The target was the sulfur reduction protein DsrE from Pseudomonadota: MHKIALVIYSTLEGSGNSAIYRAMMFAQELRRAGDDVSVTFDGAGSKAAAELAQPAHRMHGLFNDIRPAVRGVCSYCAKSYGVLDQIEAAGLPLLTDDRGHASLRALLDEGRQIITV

The starting binder was a 118-residue nanobody: QVQLQESGGGLVQAGGSLRLSCAASGYTSNIDYMGWYRQAPGKEREFVAAIYWTGSTYYADSVKGRFTISRDNAKNTVYLQMNSLKPEDTAVYYCAADRLEDLDDSYWGQGTQVTVSS

Predicted starting complex, target first:
Amino acid sequence: MHKIALVIYSTLEGSGNSAIYRAMMFAQELRRAGDDVSVTFDGAGSKAAAELAQPAHRMHGLFNDIRPAVRGVCSYCAKSYGVLDQIEAAGLPLLTDDRGHASLRALLDEGRQIITV
Amino acid sequence: QVQLQESGGGLVQAGGSLRLSCAASGYTSNIDYMGWYRQAPGKEREFVAAIYWTGSTYYADSVKGRFTISRDNAKNTVYLQMNSLKPEDTAVYYCAADRLEDLDDSYWGQGTQVTVSS
């Protein structure tokens, strides 16, 4: 059993669209195999989470398929990028463990291999 | 490269049903997503329903339980079964198709009118 953290920094602009698409497919693959996968949206990736959570977004269904694996969104980053209200409205967890930010150490303490996207 | 043709629109009384079809032609091999959107006069286009290559389906809250999206892969055709129609469902319905990995590559049909009378 693998323990994986996918930490998404990319936006859905440019090459980030393909990167996030593949990251969500990797999350699907790992879940099918019975692995323990965690997905975090950090930095500018908080904007991607806000967009993916909207039913009108073309990748919304893929996002919802992996939503049980979504650990959350960095709270400070969501505020800085102006998407905090959208994240809260979507019911996505806000991560604050590192002085209002998502914590890398929390993922390492869980024994996870970290993959940034 | 991909052409989408909607059909099945029309006039129906409230409480009635319609079935919309969207046939895809051209280079269709990498389409990951097909969906329905609608636009009422004076309003922005809004999401209705989508089906993914996995078979997963999603619906706007306003249509859940009343509309069903399905796909016939042999015909490259997506259907929207619309039951318990309301006057609020009156709109032009557009089919969209997408290769999700590609940037900004949504294909759109020309639309089909659905009118629900009281």

The site comprised the target's P55–M59 loop, the helical residues H60, G61, L62 and N64 just after it, and N17, S18 and Y21 on another helix. The starting nanobody could not be placed confidently on the target. All structures and binding effects here were computed, not measured. Substitutions always refer to the binder, numbered sequentially rather than by an antibody scheme.

## Variant 1

The predicted effect of S56Y/Y58W on binding was neutral. In CDR2, Y56 lay against the target's N64, while W58 hydrogen-bonded to the target's P55 backbone and covered P55, H60 and G61. These contacts brought no clear advantage, so the starting sequence remained the working design.

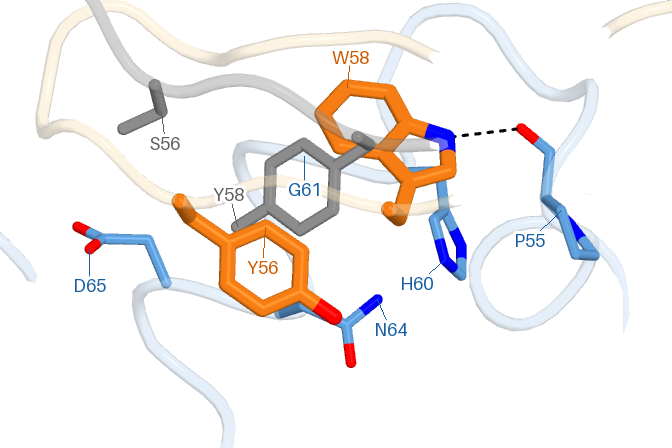
S56Y/Y58W near target P55, H60, G61 and N64, with old side chains gray, new ones orange and target residues blue. Dashes in these pictures mark polar contacts in a single prediction; the text goes by what most predictions agree on, which may be fewer bonds.

## Variant 2

R99N/L100V probably impaired binding, by the prediction. It removed a charge and shortened a hydrophobic side chain in CDR3, but neither design docked convincingly, so contacts could not explain the decline.

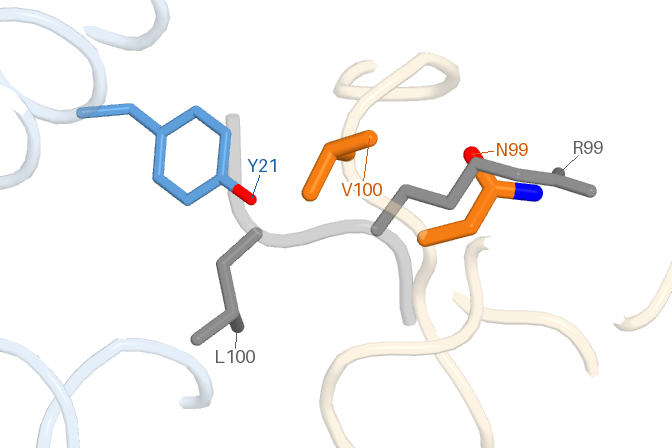
R99N/L100V near target Y21, with the old binder laid onto the new pose.

## Variant 3

R99E/L100Q/L103E was predicted to make the binder less potent than the working design. CDR3 became more acidic and lost two leucines, possibly useful greasy surface, though no reliable pose emerged to show this.

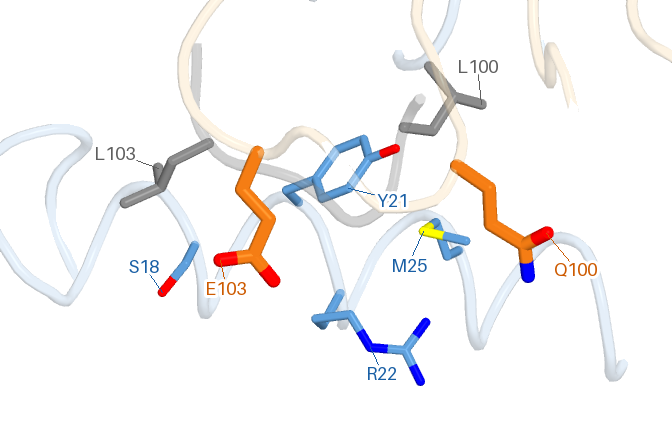
L100Q and L103E near target S18, Y21, R22 and M25, with the old binder laid onto the new pose.

## Variant 4

The S56T/D98L/S106N variant's affinity was estimated to be lower than the working design's. One substitution lay in CDR2 and two in CDR3; with placement still uncertain, none could be singled out.

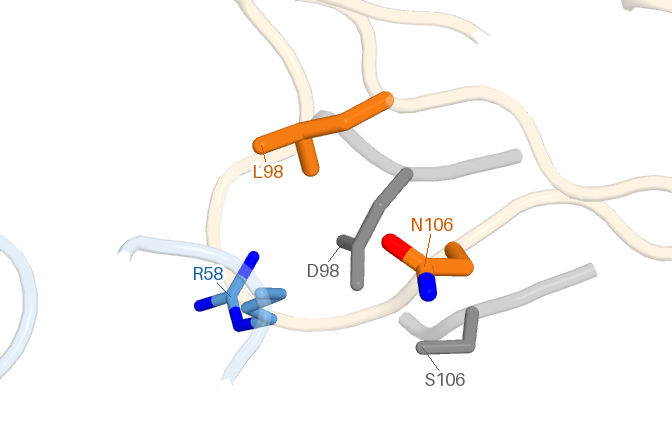
D98L and S106N near target R58.

## Variant 5

The computed effect of Y33R/S106D was favorable, and this became the working design. The binder now settled on the target, with R33 in CDR1 lying against the target's R58. Arginines can stack their flat guanidinium groups despite sharing a charge. D106 in CDR3 made no persistent target contact, although the pairing left each substitution's share unresolved.

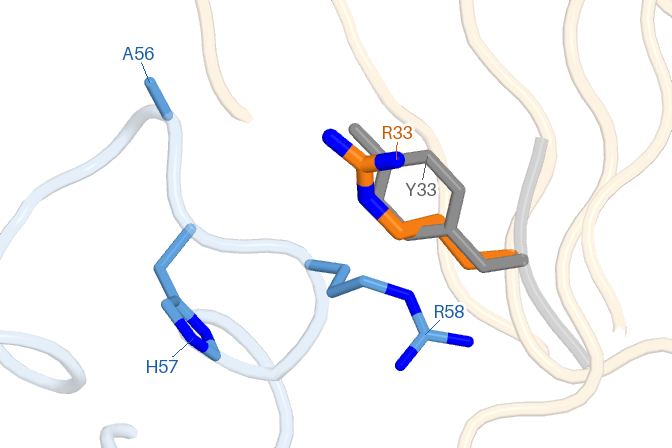
Y33R beside target A56, H57 and R58.

## Variant 6

N30S/Y52E/R99I probably improved binding in the model and was carried forward. Position 30 stayed off the interface. In CDR2, Y52 had hydrogen-bonded to the backbone of target H57, R58, H60 and G61, whereas E52 only grazed G61. Position 99 lost its backbone bond to R58.

The pose shifted, and the binder's W53, Y58 and L100 lost contacts with target L62, N64 and N17, respectively. In exchange, R33 hydrogen-bonded to the backbone of target P55, A56 and H57. Arginine offers several donors to exposed carbonyls, so this new grip may have outweighed the losses.

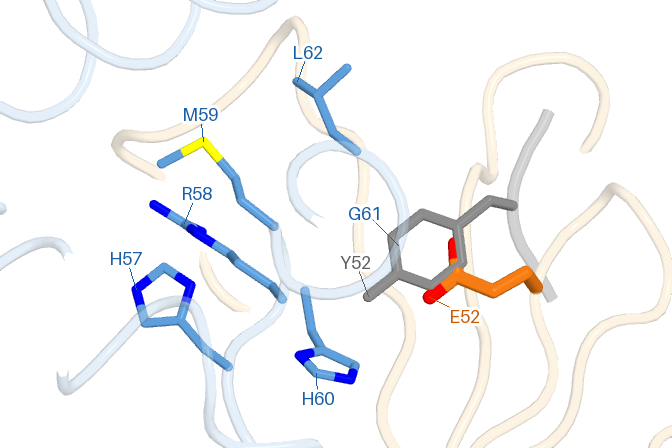
Y52E beside the target's H57–L62 stretch.

## Variant 7

D102L/D104N was expected to leave the binder less potent than the working design. Both CDR3 aspartates had only brushed the target's R58, and N104 lost even that. The binder's L102 and I99 gained backbone bonds to R58, while L103 lost its own. Removing two negative charges near an arginine may have been the cost.

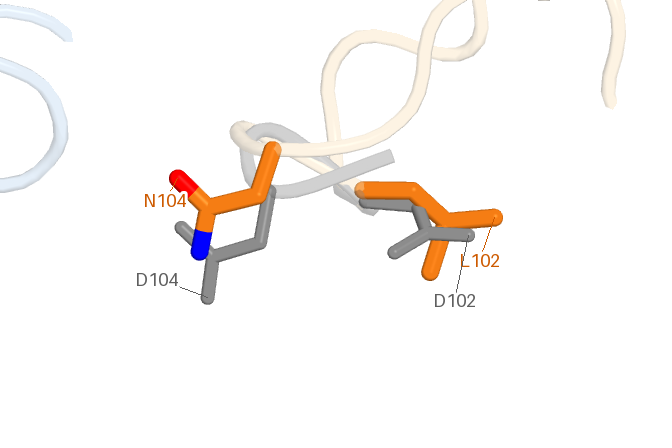
D102L/D104N, with no target residue close enough to be drawn.

## Variant 8

The L103Y/D104T variant's estimated affinity fell below the working design's. L103 had touched target N17, S18, Y21 and R58. The bulkier tyrosine kept S18 and Y21 and made a backbone bond to N17, but left R58, as did T104. The binder's I99 and L100 gained contacts, yet R33 stopped packing on R58, and a salt bridge that D106 had by then formed with it broke. A looser hold on R58 was a plausible cause.

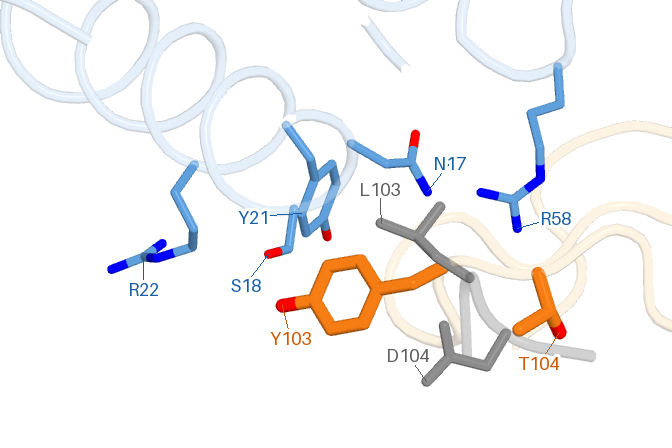
L103Y/D104T near target N17, S18, Y21 and R58.

## Variant 9

The predicted effect of Y58D/D98K/D105G was strongly detrimental, and no dependable pose survived. The binder's Y58 had rested on target P55 and H60 and hydrogen-bonded to N64, a span aspartate would struggle to cover. D98 and D105 had both been near the target's R58, so the more positive CDR3 may also have repelled it.

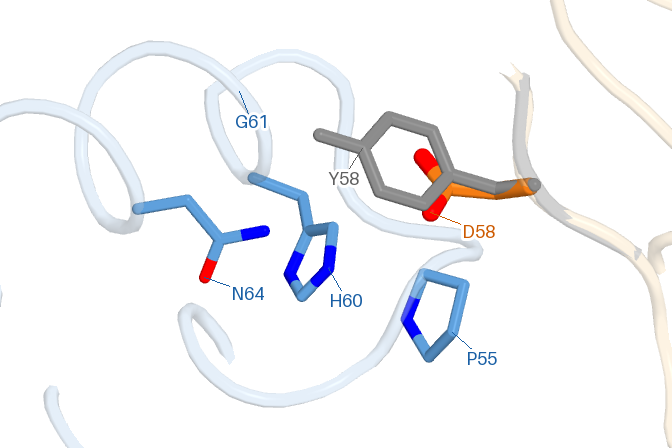
Y58D near target P55, H60, G61 and N64, with the variant laid onto the earlier pose.

## Variant 10

L100K probably weakened binding, as modelled. The leucine had nestled against target Y21, R58 and M59; lysine made no lasting contact. New hydrogen bonds from the binder's E52, I99 and D102 did not compensate, and its Y58 contacts with target P55 and N64 and the D106 salt bridge disappeared. This single substitution suggested that the patch preferred a hydrophobic side chain.

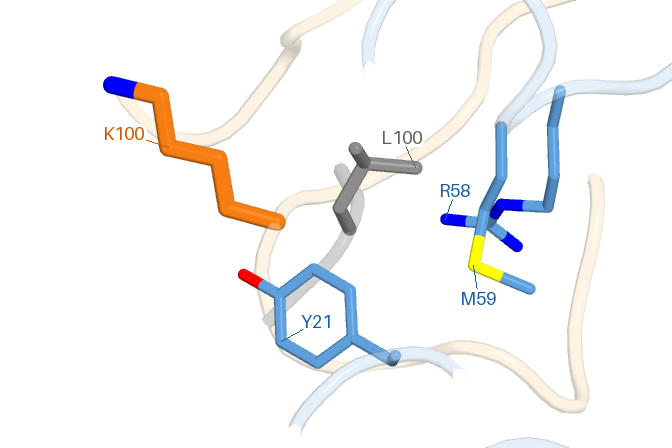
L100K near target Y21, R58 and M59.

## Variant 11

R33N/L103V was predicted to make the binder far less potent than the working design, and its placement became uncertain. Asparagine presumably could not reproduce R33's bonds along the target's P55–H57 backbone, and valine had less reach than L103 toward target S18 and Y21. Either shortening could have contributed.

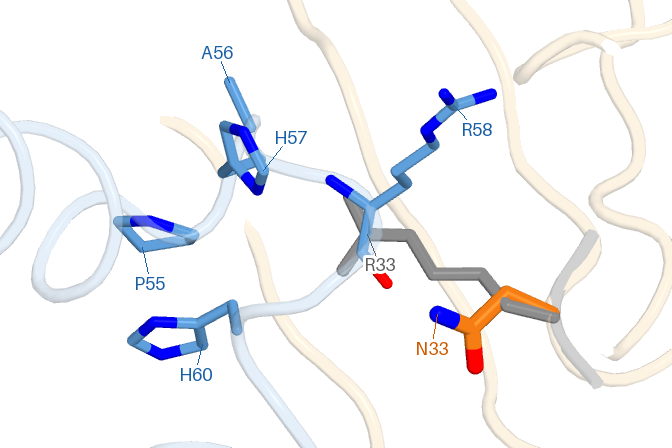
R33N near the target's P55–R58 stretch, with the variant laid onto the earlier pose.

## Variant 12

The R33Y/L100E/D104Y variant's affinity was estimated to be far below the working design's, again without a trustworthy pose. It removed the arginine that gripped the target loop, put a charge where leucine had met target Y21 and M59, and dropped an acid near R58.

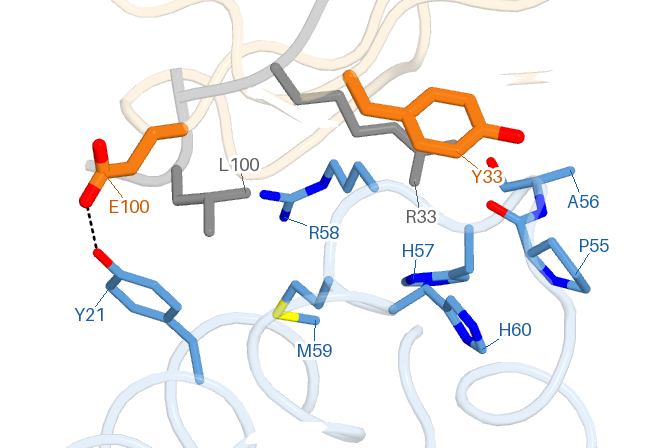
R33Y and L100E near target Y21 and the P55–H60 stretch.

## Variant 13

The computed effect of D98M was favorable, making it the working design. Both residues packed against the target's R58, but methionine may have better suited arginine's aliphatic stem. The binder's I99 and D102 gained backbone bonds to R58, and L100 reached target L62. Meanwhile R33 lost its bond to target A56, and L103 lost its N17 contact and R58 bond.

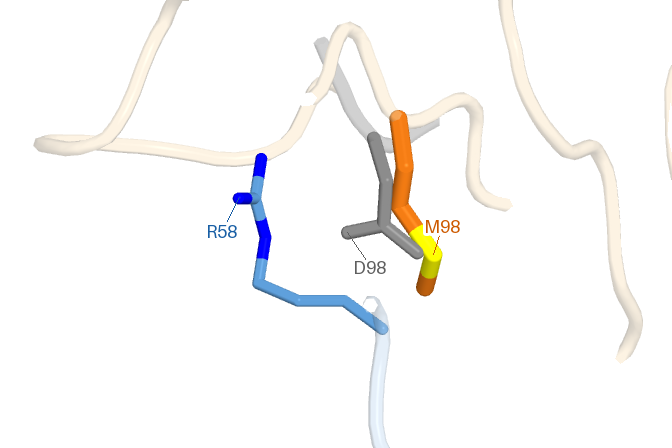
D98M beside target R58.

## Variant 14

R33Y probably impaired binding severely, according to the prediction. Arginine had bonded to the target's P55 and H57 backbone and leaned on R58; with the original tyrosine restored, the binder no longer docked convincingly. This isolated the importance of R33, whose donors a single phenolic hydroxyl apparently could not replace.

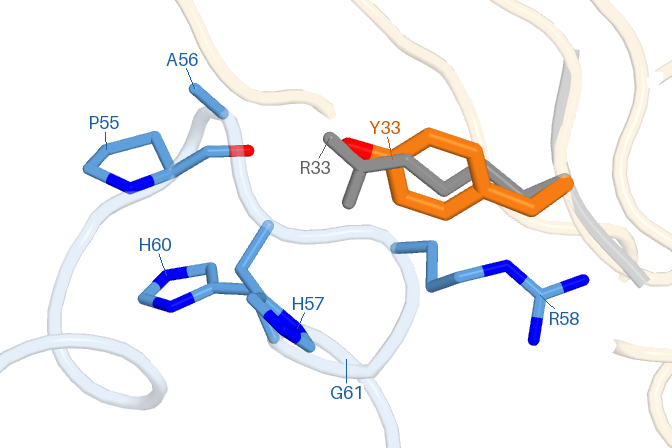
R33Y near the target's P55–R58 stretch, with the variant laid onto the earlier pose.

## Variant 15

L100H/E101K/D102P was expected to leave the binder much less potent than the working design. H100 lost all of leucine's contacts with target Y21, R58, M59 and L62. K101 only skimmed Y21 and R58, where glutamate had packed on Y21. P102 met Y21, but the backbone bonds from positions 99 and 102 to R58 vanished. Proline's rigidity may have distorted CDR3, compounding the lost packing.

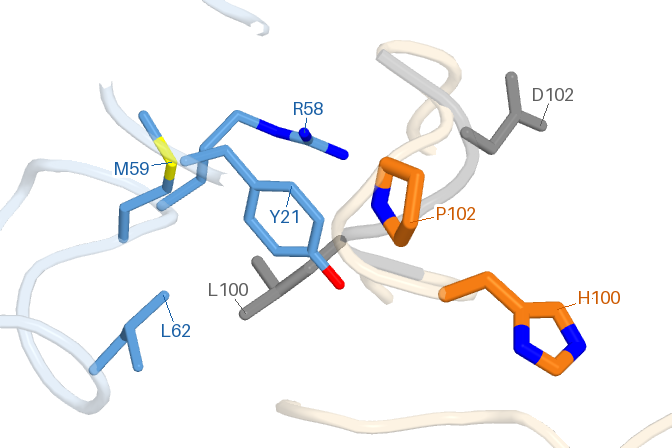
L100H and D102P near target Y21, R58, M59 and L62.

## Variant 16

The M98F/D102N variant's affinity was estimated to be higher than the working design's, and it was kept. F98 still packed on the target's R58, and N102 preserved the backbone bond to it. An aromatic ring can form a cation–π interaction with arginine, but the contacts did not establish the cause of the gain. Indeed, the binder's R33 lost its bond to target H57, and Y58 left P55.

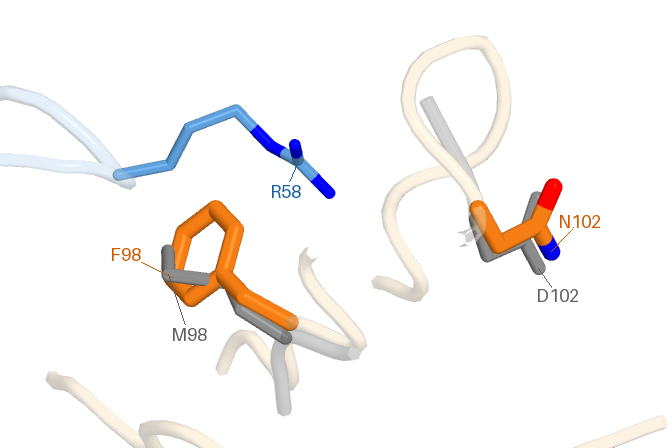
M98F/D102N beside target R58.

## What the target favored

The best design was variant 16, carrying N30S/Y33R/Y52E/D98F/R99I/D102N/S106D: QVQLQESGGGLVQAGGSLRLSCAASGYTSSIDRMGWYRQAPGKEREFVAAIEWTGSTYYADSVKGRFTISRDNAKNTVYLQMNSLKPEDTAVYYCAAFILENLDDDYWGQGTQVTVSS

It had a confidently modelled interface and was predicted to bind far better than the start.

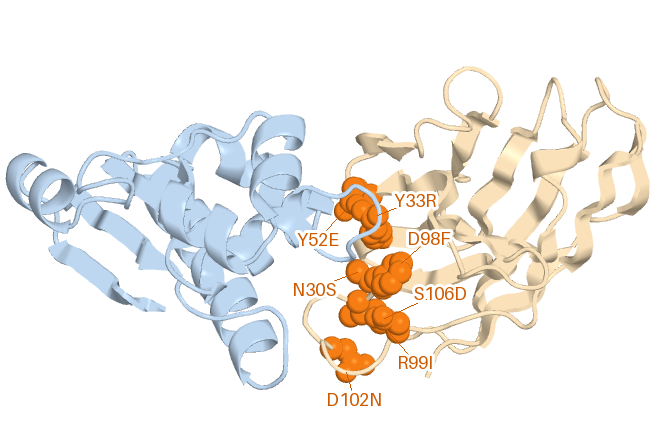
The final complex, with the target pale blue, the binder pale orange and side chains that differ from the start as orange spheres.

The predictions favored surrounding the target's R58. Binder R33 and F98 packed against it, I99 and N102 bonded to it through their backbones, and D106 supplied a salt bridge. Arginine at 33, which also bonded to the target's P55 backbone, was the clearest requirement. At 98, methionine beat aspartate, and phenylalanine did better still alongside N102.

They also favored leucine at 100, against target Y21, R58, M59 and L62. Leucine at 103, on target S18 and Y21, and tyrosine at 58, on target H60, G61 and N64, looked worth keeping, though neither was tested alone. Binder E52 touched target G61, and the unvaried framework residues Y37 and F47 held the target's P55–A56 end of the loop.

The predictions argued against replacing R33 or putting charged or polar residues at 100. More tentatively, since these changes came in combinations, they disfavored lysine near the target's R58, proline at 102 and removing the acid at 104.